# Editing a nanobody against a polymer-forming cytoskeletal protein

The target, a polymer-forming cytoskeletal protein from Alphaproteobacteria: MATSETGKKLVVGKDICLSGEITACDTLVVEGQVEASLQGSRVFEVAECGDFKGNVEIEIAEIRGRFEGELVANSRLIIRRSGIATGNIRYRELEIEQGGRISGSVEVLPETGEGSPKESTEGT

The starting binder, a nanobody (VHH): QVQLQESGGGLVQPGGSLRLSCAASGDISSIDSIGWYRQSPGKQRELVATIFSDGKPFHVYSVKGRFTISRENAKNAWYLQMNSLKPEDTGVYYCHALRYRRPSSWGQGTQVTVSS

In silico complex, binder last:
Amino acid sequence: MATSETGKKLVVGKDICLSGEITACDTLVVEGQVEASLQGSRVFEVAECGDFKGNVEIEIAEIRGRFEGELVANSRLIIRRSGIATGNIRYRELEIEQGGRISGSVEVLPETGEGSPKESTEGT
Amino acid sequence: QVQLQESGGGLVQPGGSLRLSCAASGDISSIDSIGWYRQSPGKQRELVATIFSDGKPFHVYSVKGRFTISRENAKNAWYLQMNSLKPEDTGVYYCHALRYRRPSSWGQGTQVTVSS
């Protein structure tokens, strides 16, 4: 009987400024201004008024505000119409809305060798 | 192999609610996560919500607070509860299983239409 999801969530609210290292959280939501490194998380969200600078490695990122730095989205990077991601951006899958922007060094992550069949012709 | 069957779509007025179901069969233990995607005519398929194997959900911003993804392990079923529906939620909703070291699987889709 599992009644709740596990995983810790950190929300940096509007007008809050935070800097440092963020570990041990599963989800980071940035509505204010953050300059940090984020690793070991699965979900990274930057709200439209949010501004993140630093290094992020996660599974899913949804960017509606500004990101600058190094971003690794191991599953999916979602850039909304107001979203701007600048710097070294690496992702496995990308969703980008008209108006969203990515600039700098952009790379698609390589598939894991043993974990992915060579070509899944109907996998999507 | 994993097979997915969606159900629960339909026509509903704005502000209404629907609950989509995704029933899985086959190699269930290979499922790493389940996602719901939607596709409106003329647009690309977009993620709506995902639920990880440990039960942690993620909802995209446009549906947060209105939609809830959940799972019922005893039935090998996943749900998308959709409340406060808006016309822009109209589309075909697909269940998608991301599988550990296997190709992912898609359902056939269920139509959701929100119109006044």

The site is a set of target strands carrying Val43, Ile60, Glu45, Glu62 and Arg76, bordered by loops carrying Asp26 and Arg42. The nanobody meets it mainly with CDR2 and nearby framework. Numbering is sequential along each chain, with no antibody scheme applied.

All structures and binding effects here are predictions; none is measured. Each candidate is made from, and compared with, the best design so far, called the working design.

## CDR2 at the loop edge and over the strands

Q: Binder Asp54 forms a salt bridge with target Arg42. Does D54E qualify as an improvement?

A: It doesn't; predicted binding goes down, and the candidate has no reliable placement. Glutamate keeps the charge, so its extra length is the likely problem.

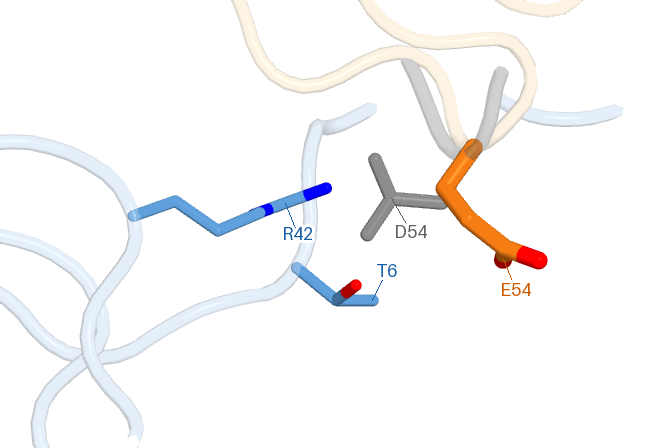
D54E overlaid on the earlier pose near target Thr6 and Arg42, with the old side chain gray, the new one orange and target residues blue. In every panel, a dashed line is a polar contact in that particular model; the text follows the consensus of the predictions, so the two can differ.

Q: Binder Phe58 rests on target Val43, Glu45 and Ile60. Would F58M help or hurt?

A: Hurt, by the prediction, and the binding mode becomes uncertain. Methionine is hydrophobic but flexible, and may cover this patch less well than a flat ring.

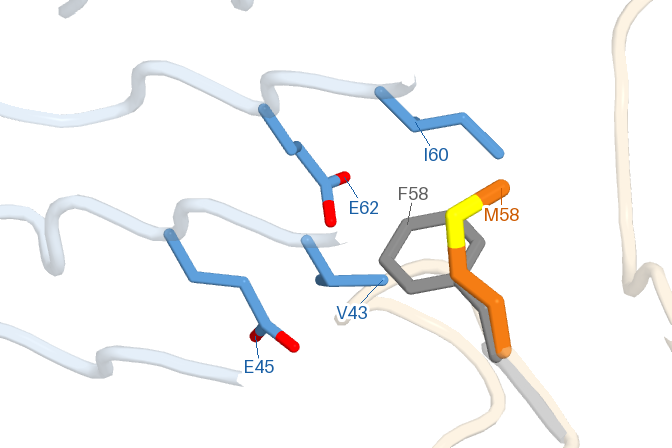
F58M overlaid on the earlier pose, with target Val43, Glu45, Ile60 and Glu62.

Q: Does F58W, a larger ring over the same three target residues, damage binding?

A: It does; modelled binding suffers, with no convincing complex. Being aromatic is apparently not enough, and tryptophan may be too bulky.

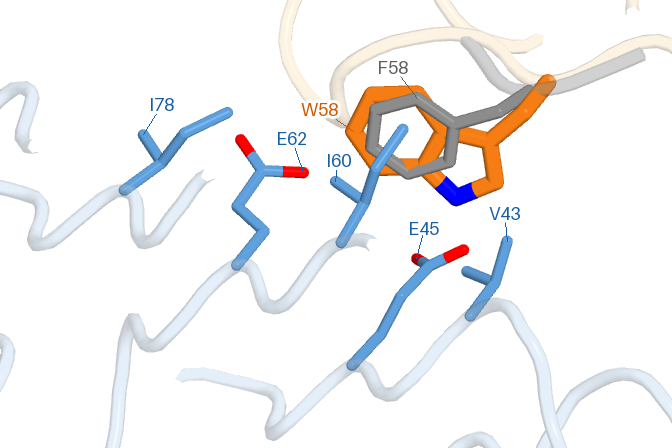
F58W overlaid on the earlier pose, with target Val43, Glu45, Ile60, Glu62 and Ile78.

Q: Can you tell whether F58Y, adding a hydroxyl to the ring on that patch, harms the interface?

A: Yes, binding is expected to suffer, and the pose is again doubtful. The hydroxyl may lack room or a hydrogen-bond partner.

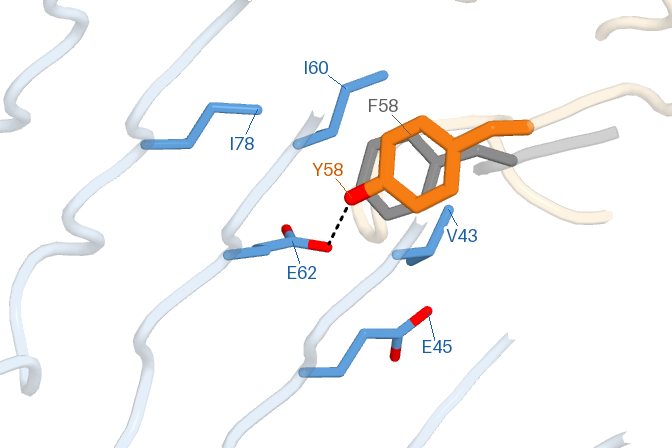
F58Y with target Val43, Glu45, Ile60, Glu62 and Ile78.

Q: F58K puts a positive charge where the ring touches target Glu45. Does it count as a gain?

A: It doesn't; computed binding falls, and no dependable pose emerges. Any attraction to the glutamate probably fails to repay the lost ring packing. Phe58 stays.

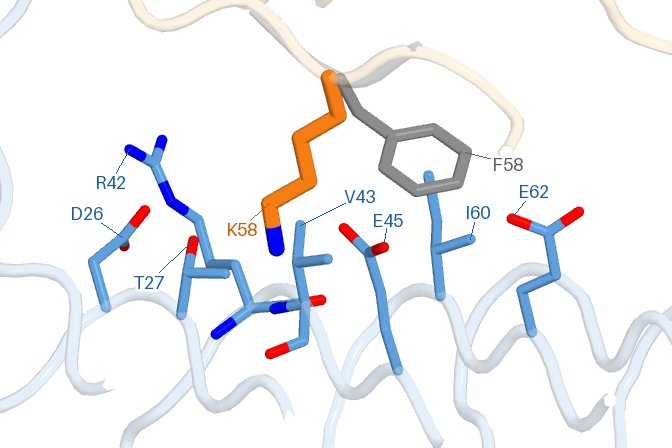
F58K overlaid on the earlier pose, with target residues including Val43, Glu45, Ile60 and Glu62.

Q: Binder Thr50 lies against target Ile60. Would T50V help or hurt?

A: Help; predicted binding improves, and T50V enters the working design. Valine keeps the contact and the branched shape while exchanging a hydroxyl for a methyl, which likely suits a hydrophobic neighbor. The gain comes even though binder Lys56 loses its packing on target Asp26 and its hydrogen bond to target Thr27.

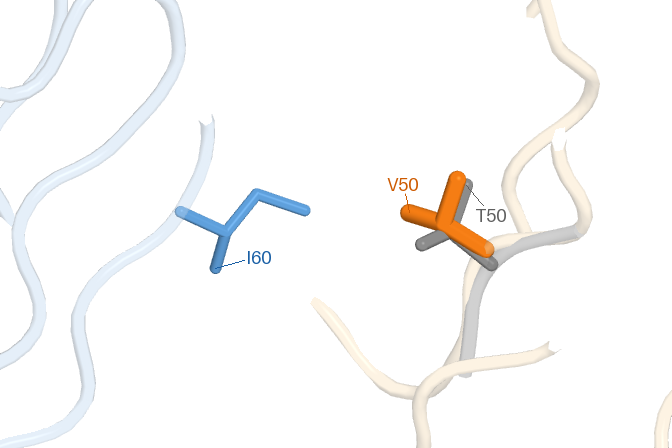
T50V with target Ile60.

## CDR1

Q: Binder Asp32 has no lasting contact with the target. Does D32F damage binding?

A: It does; modelled binding suffers badly, and the complex cannot be placed with confidence. The contacts don't explain this, though a bulky ring might disturb the nanobody's own loops.

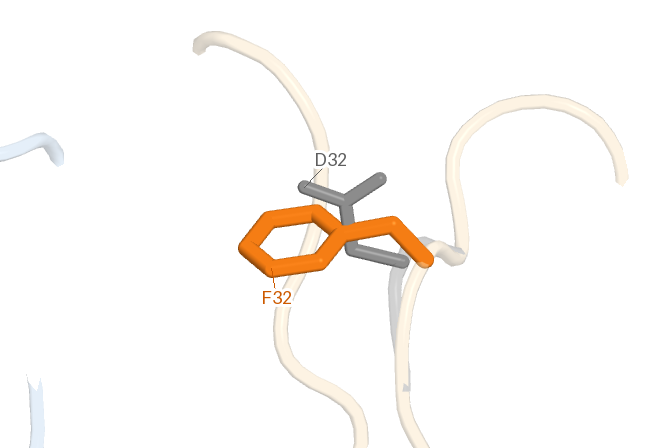
D32F overlaid on the earlier pose, with no target residue close enough to draw.

## CDR2 around target Arg42

Q: Binder Lys56 now leans only on target Arg42. Can you tell whether K56L harms the interface?

A: No harm is predicted; binding benefits greatly, and K56L is carried forward. Leucine packs against both Asp26 and Arg42 of the target, and binder Phe58 extends its contacts to target Glu62. Charged side chains have carbon stems, and leucine probably covers these without bringing a positive charge near the arginine.

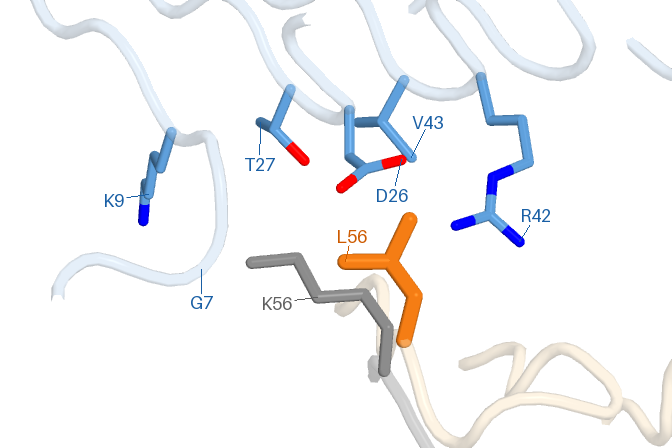
K56L with target residues including Asp26, Thr27, Arg42 and Val43.

Q: Binder Phe52 sits against target Arg42, Glu59 and Ile60 in the working design. Does F52Y qualify as an improvement?

A: It doesn't; predicted binding drops sharply, leaving no trustworthy pose. As at binder position 58, the added hydroxyl may be crowded or buried without a partner.

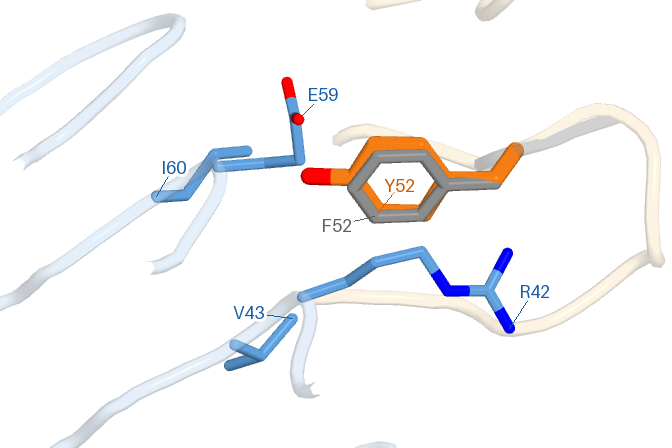
F52Y overlaid on the earlier pose, with target Arg42, Val43, Glu59 and Ile60.

Q: Binder Leu56 covers target Asp26 and Arg42. Would L56R help or hurt?

A: Hurt, and heavily, in the prediction; the placement becomes unreliable. Arginine could in principle pair with the aspartate, but it also brings bulk and like charge toward target Arg42. Lysine's poorer showing here fits that reading.

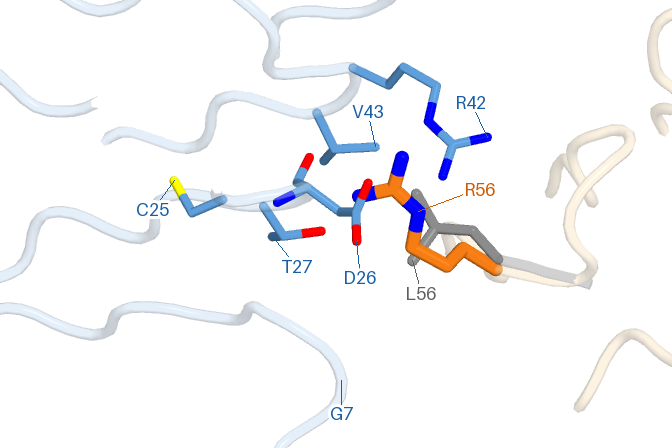
L56R overlaid on the earlier pose, with target residues including Asp26, Thr27 and Arg42.

## CDR3

Q: Binder Leu98 only grazes target Ser75. Does L98R damage binding?

A: It doesn't; computed binding improves, and L98R joins the working design. The arginine brushes target Ser75, Arg92 and Glu93 without a steady salt bridge. A polar side chain may suit this polar rim, but such light contacts leave the reason unclear.

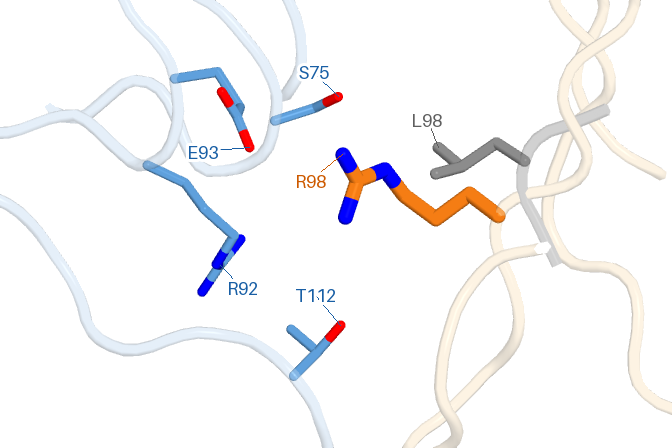
L98R with target Ser75, Arg92, Glu93 and Thr112.

Q: Binder Pro103 now rests on Glu114 in the target's tail. Can you tell whether P103T harms the interface?

A: Binding is expected to hold about level, so the working design keeps proline. Threonine makes no persistent target contact, and binder Arg98 comes close to the like charge of target Arg92. The proline's contact with the tail appears to matter little.

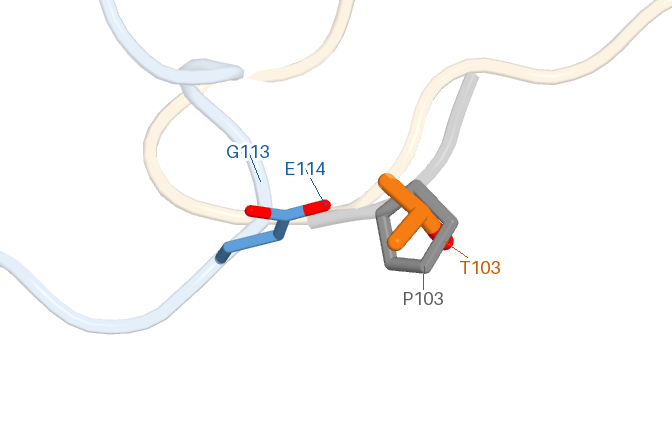
P103T with target Gly113 and Glu114.

## Along the CDR2 hairpin

Q: Binder Val50 packs against target Ile60. Does V50P count as a gain?

A: It doesn't; modelled binding falls steeply, with no credible pose. Proline is nonpolar, but it lacks a backbone NH and restricts the chain, so it may distort the strand supporting CDR2.

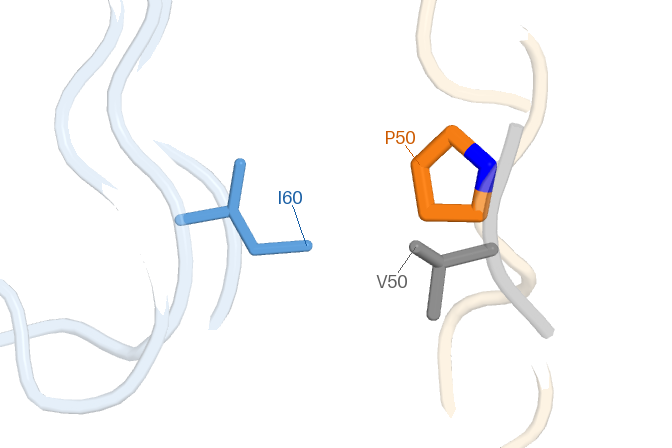
V50P overlaid on the earlier pose, with target Ile60.

Q: Binder Gly55 makes only glancing contact with target Thr6. Would G55L help or hurt?

A: Hurt; the predicted loss is large and the binding mode uncertain. So faint a contact explains little. Glycine may allow a turn that leucine cannot, one that positions binder Asp54 and Leu56.

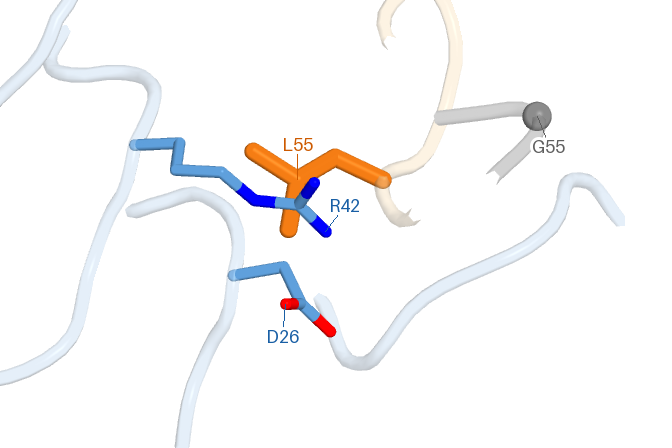
G55L overlaid on the earlier pose, with target Asp26 and Arg42.

Q: L56Q makes the binder side chain over target Asp26 and Arg42 polar but uncharged. Does it damage binding?

A: It does; computed binding suffers, and leucine stays. Glutamine still packs on target Arg42 and hydrogen-bonds to target Thr27, but gives up packing on Asp26. Binder Arg98 gains a salt bridge to target Glu59 while nearing target Arg92. Nonpolar coverage at position 56 seems worth more than these new polar bonds.

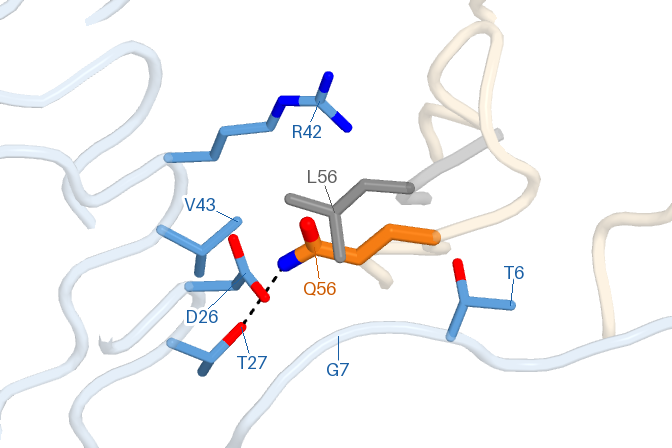
L56Q with target residues including Asp26, Thr27, Arg42 and Val43.

Q: Binder Asp54 still pairs with target Arg42. Can you tell whether D54G harms the interface?

A: Yes, binding is predicted to suffer severely, and no firm pose remains. Glycine cannot form the salt bridge and may loosen the turn. Together with D54E, this suggests that both charge and reach matter.

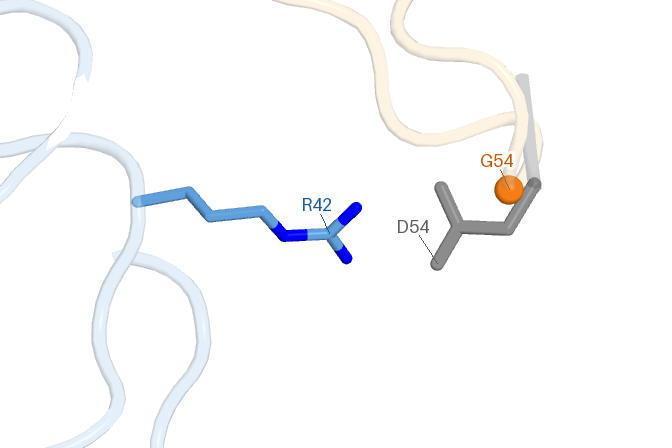
D54G overlaid on the earlier pose, with target Arg42.

Q: Binder His59 lightly touches target Glu62. Does H59P qualify as an improvement?

A: It doesn't; predicted binding goes far down. The pose shifts, and proline holds no steady contact with the target. It probably disturbs the backbone between binder Phe58 and Tyr61, both of which engage target Glu62.

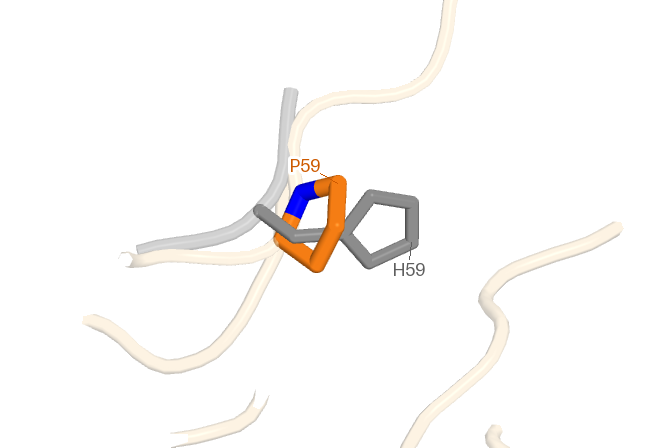
H59P, with no target residue close enough to draw.

## What the target wants

The best design overall carries T50V, K56L and L98R: QVQLQESGGGLVQPGGSLRLSCAASGDISSIDSIGWYRQSPGKQRELVAVIFSDGLPFHVYSVKGRFTISRENAKNAWYLQMNSLKPEDTGVYYCHARRYRRPSSWGQGTQVTVSS

Its predicted binding is far better than the starting nanobody's, and its interface is modelled with confidence.

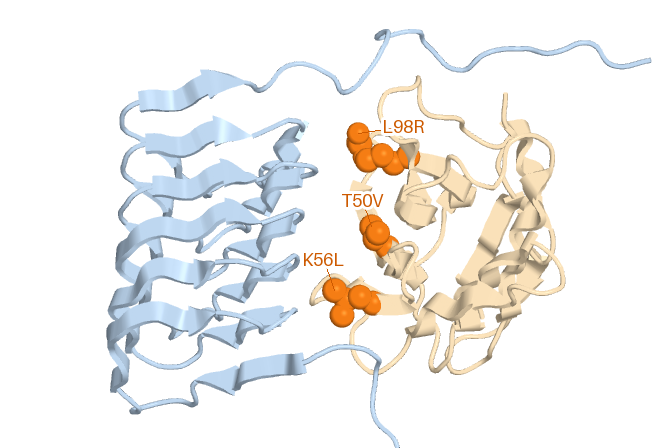
The whole final complex, with the target pale blue, the binder pale orange and the side chains that differ from the start as orange spheres.

The predictions favor a closely fitted, mostly nonpolar CDR2. Over the target's Val43 and Ile60 patch, they prefer valine at binder position 50 and phenylalanine at 52 and 58. Around target Arg42, they favor a short acid at binder 54 and leucine at 56, which also covers target Asp26. In CDR3, arginine is preferred to leucine at 98, while 103 accepts proline or threonine.

The framework supplies contacts that no candidate tests. Binder Tyr37 and Leu47 pack on target Arg76, with hydrogen bonds from Tyr37 to that arginine and from Leu47 through the backbone to target Glu95. Binder Tyr61 engages target Glu62 and Arg64, and binder Lys64 forms a salt bridge with target Glu45.

On the binder, the predictions argue against enlarging or hydroxylating the phenylalanines, a flexible chain at 58, a polar or positive side chain at 56, and lengthening or removing the acid at 54. They also disfavor proline at 50 or 59, leucine at 55 and phenylalanine at 32, so a position with little target contact is not necessarily free to change.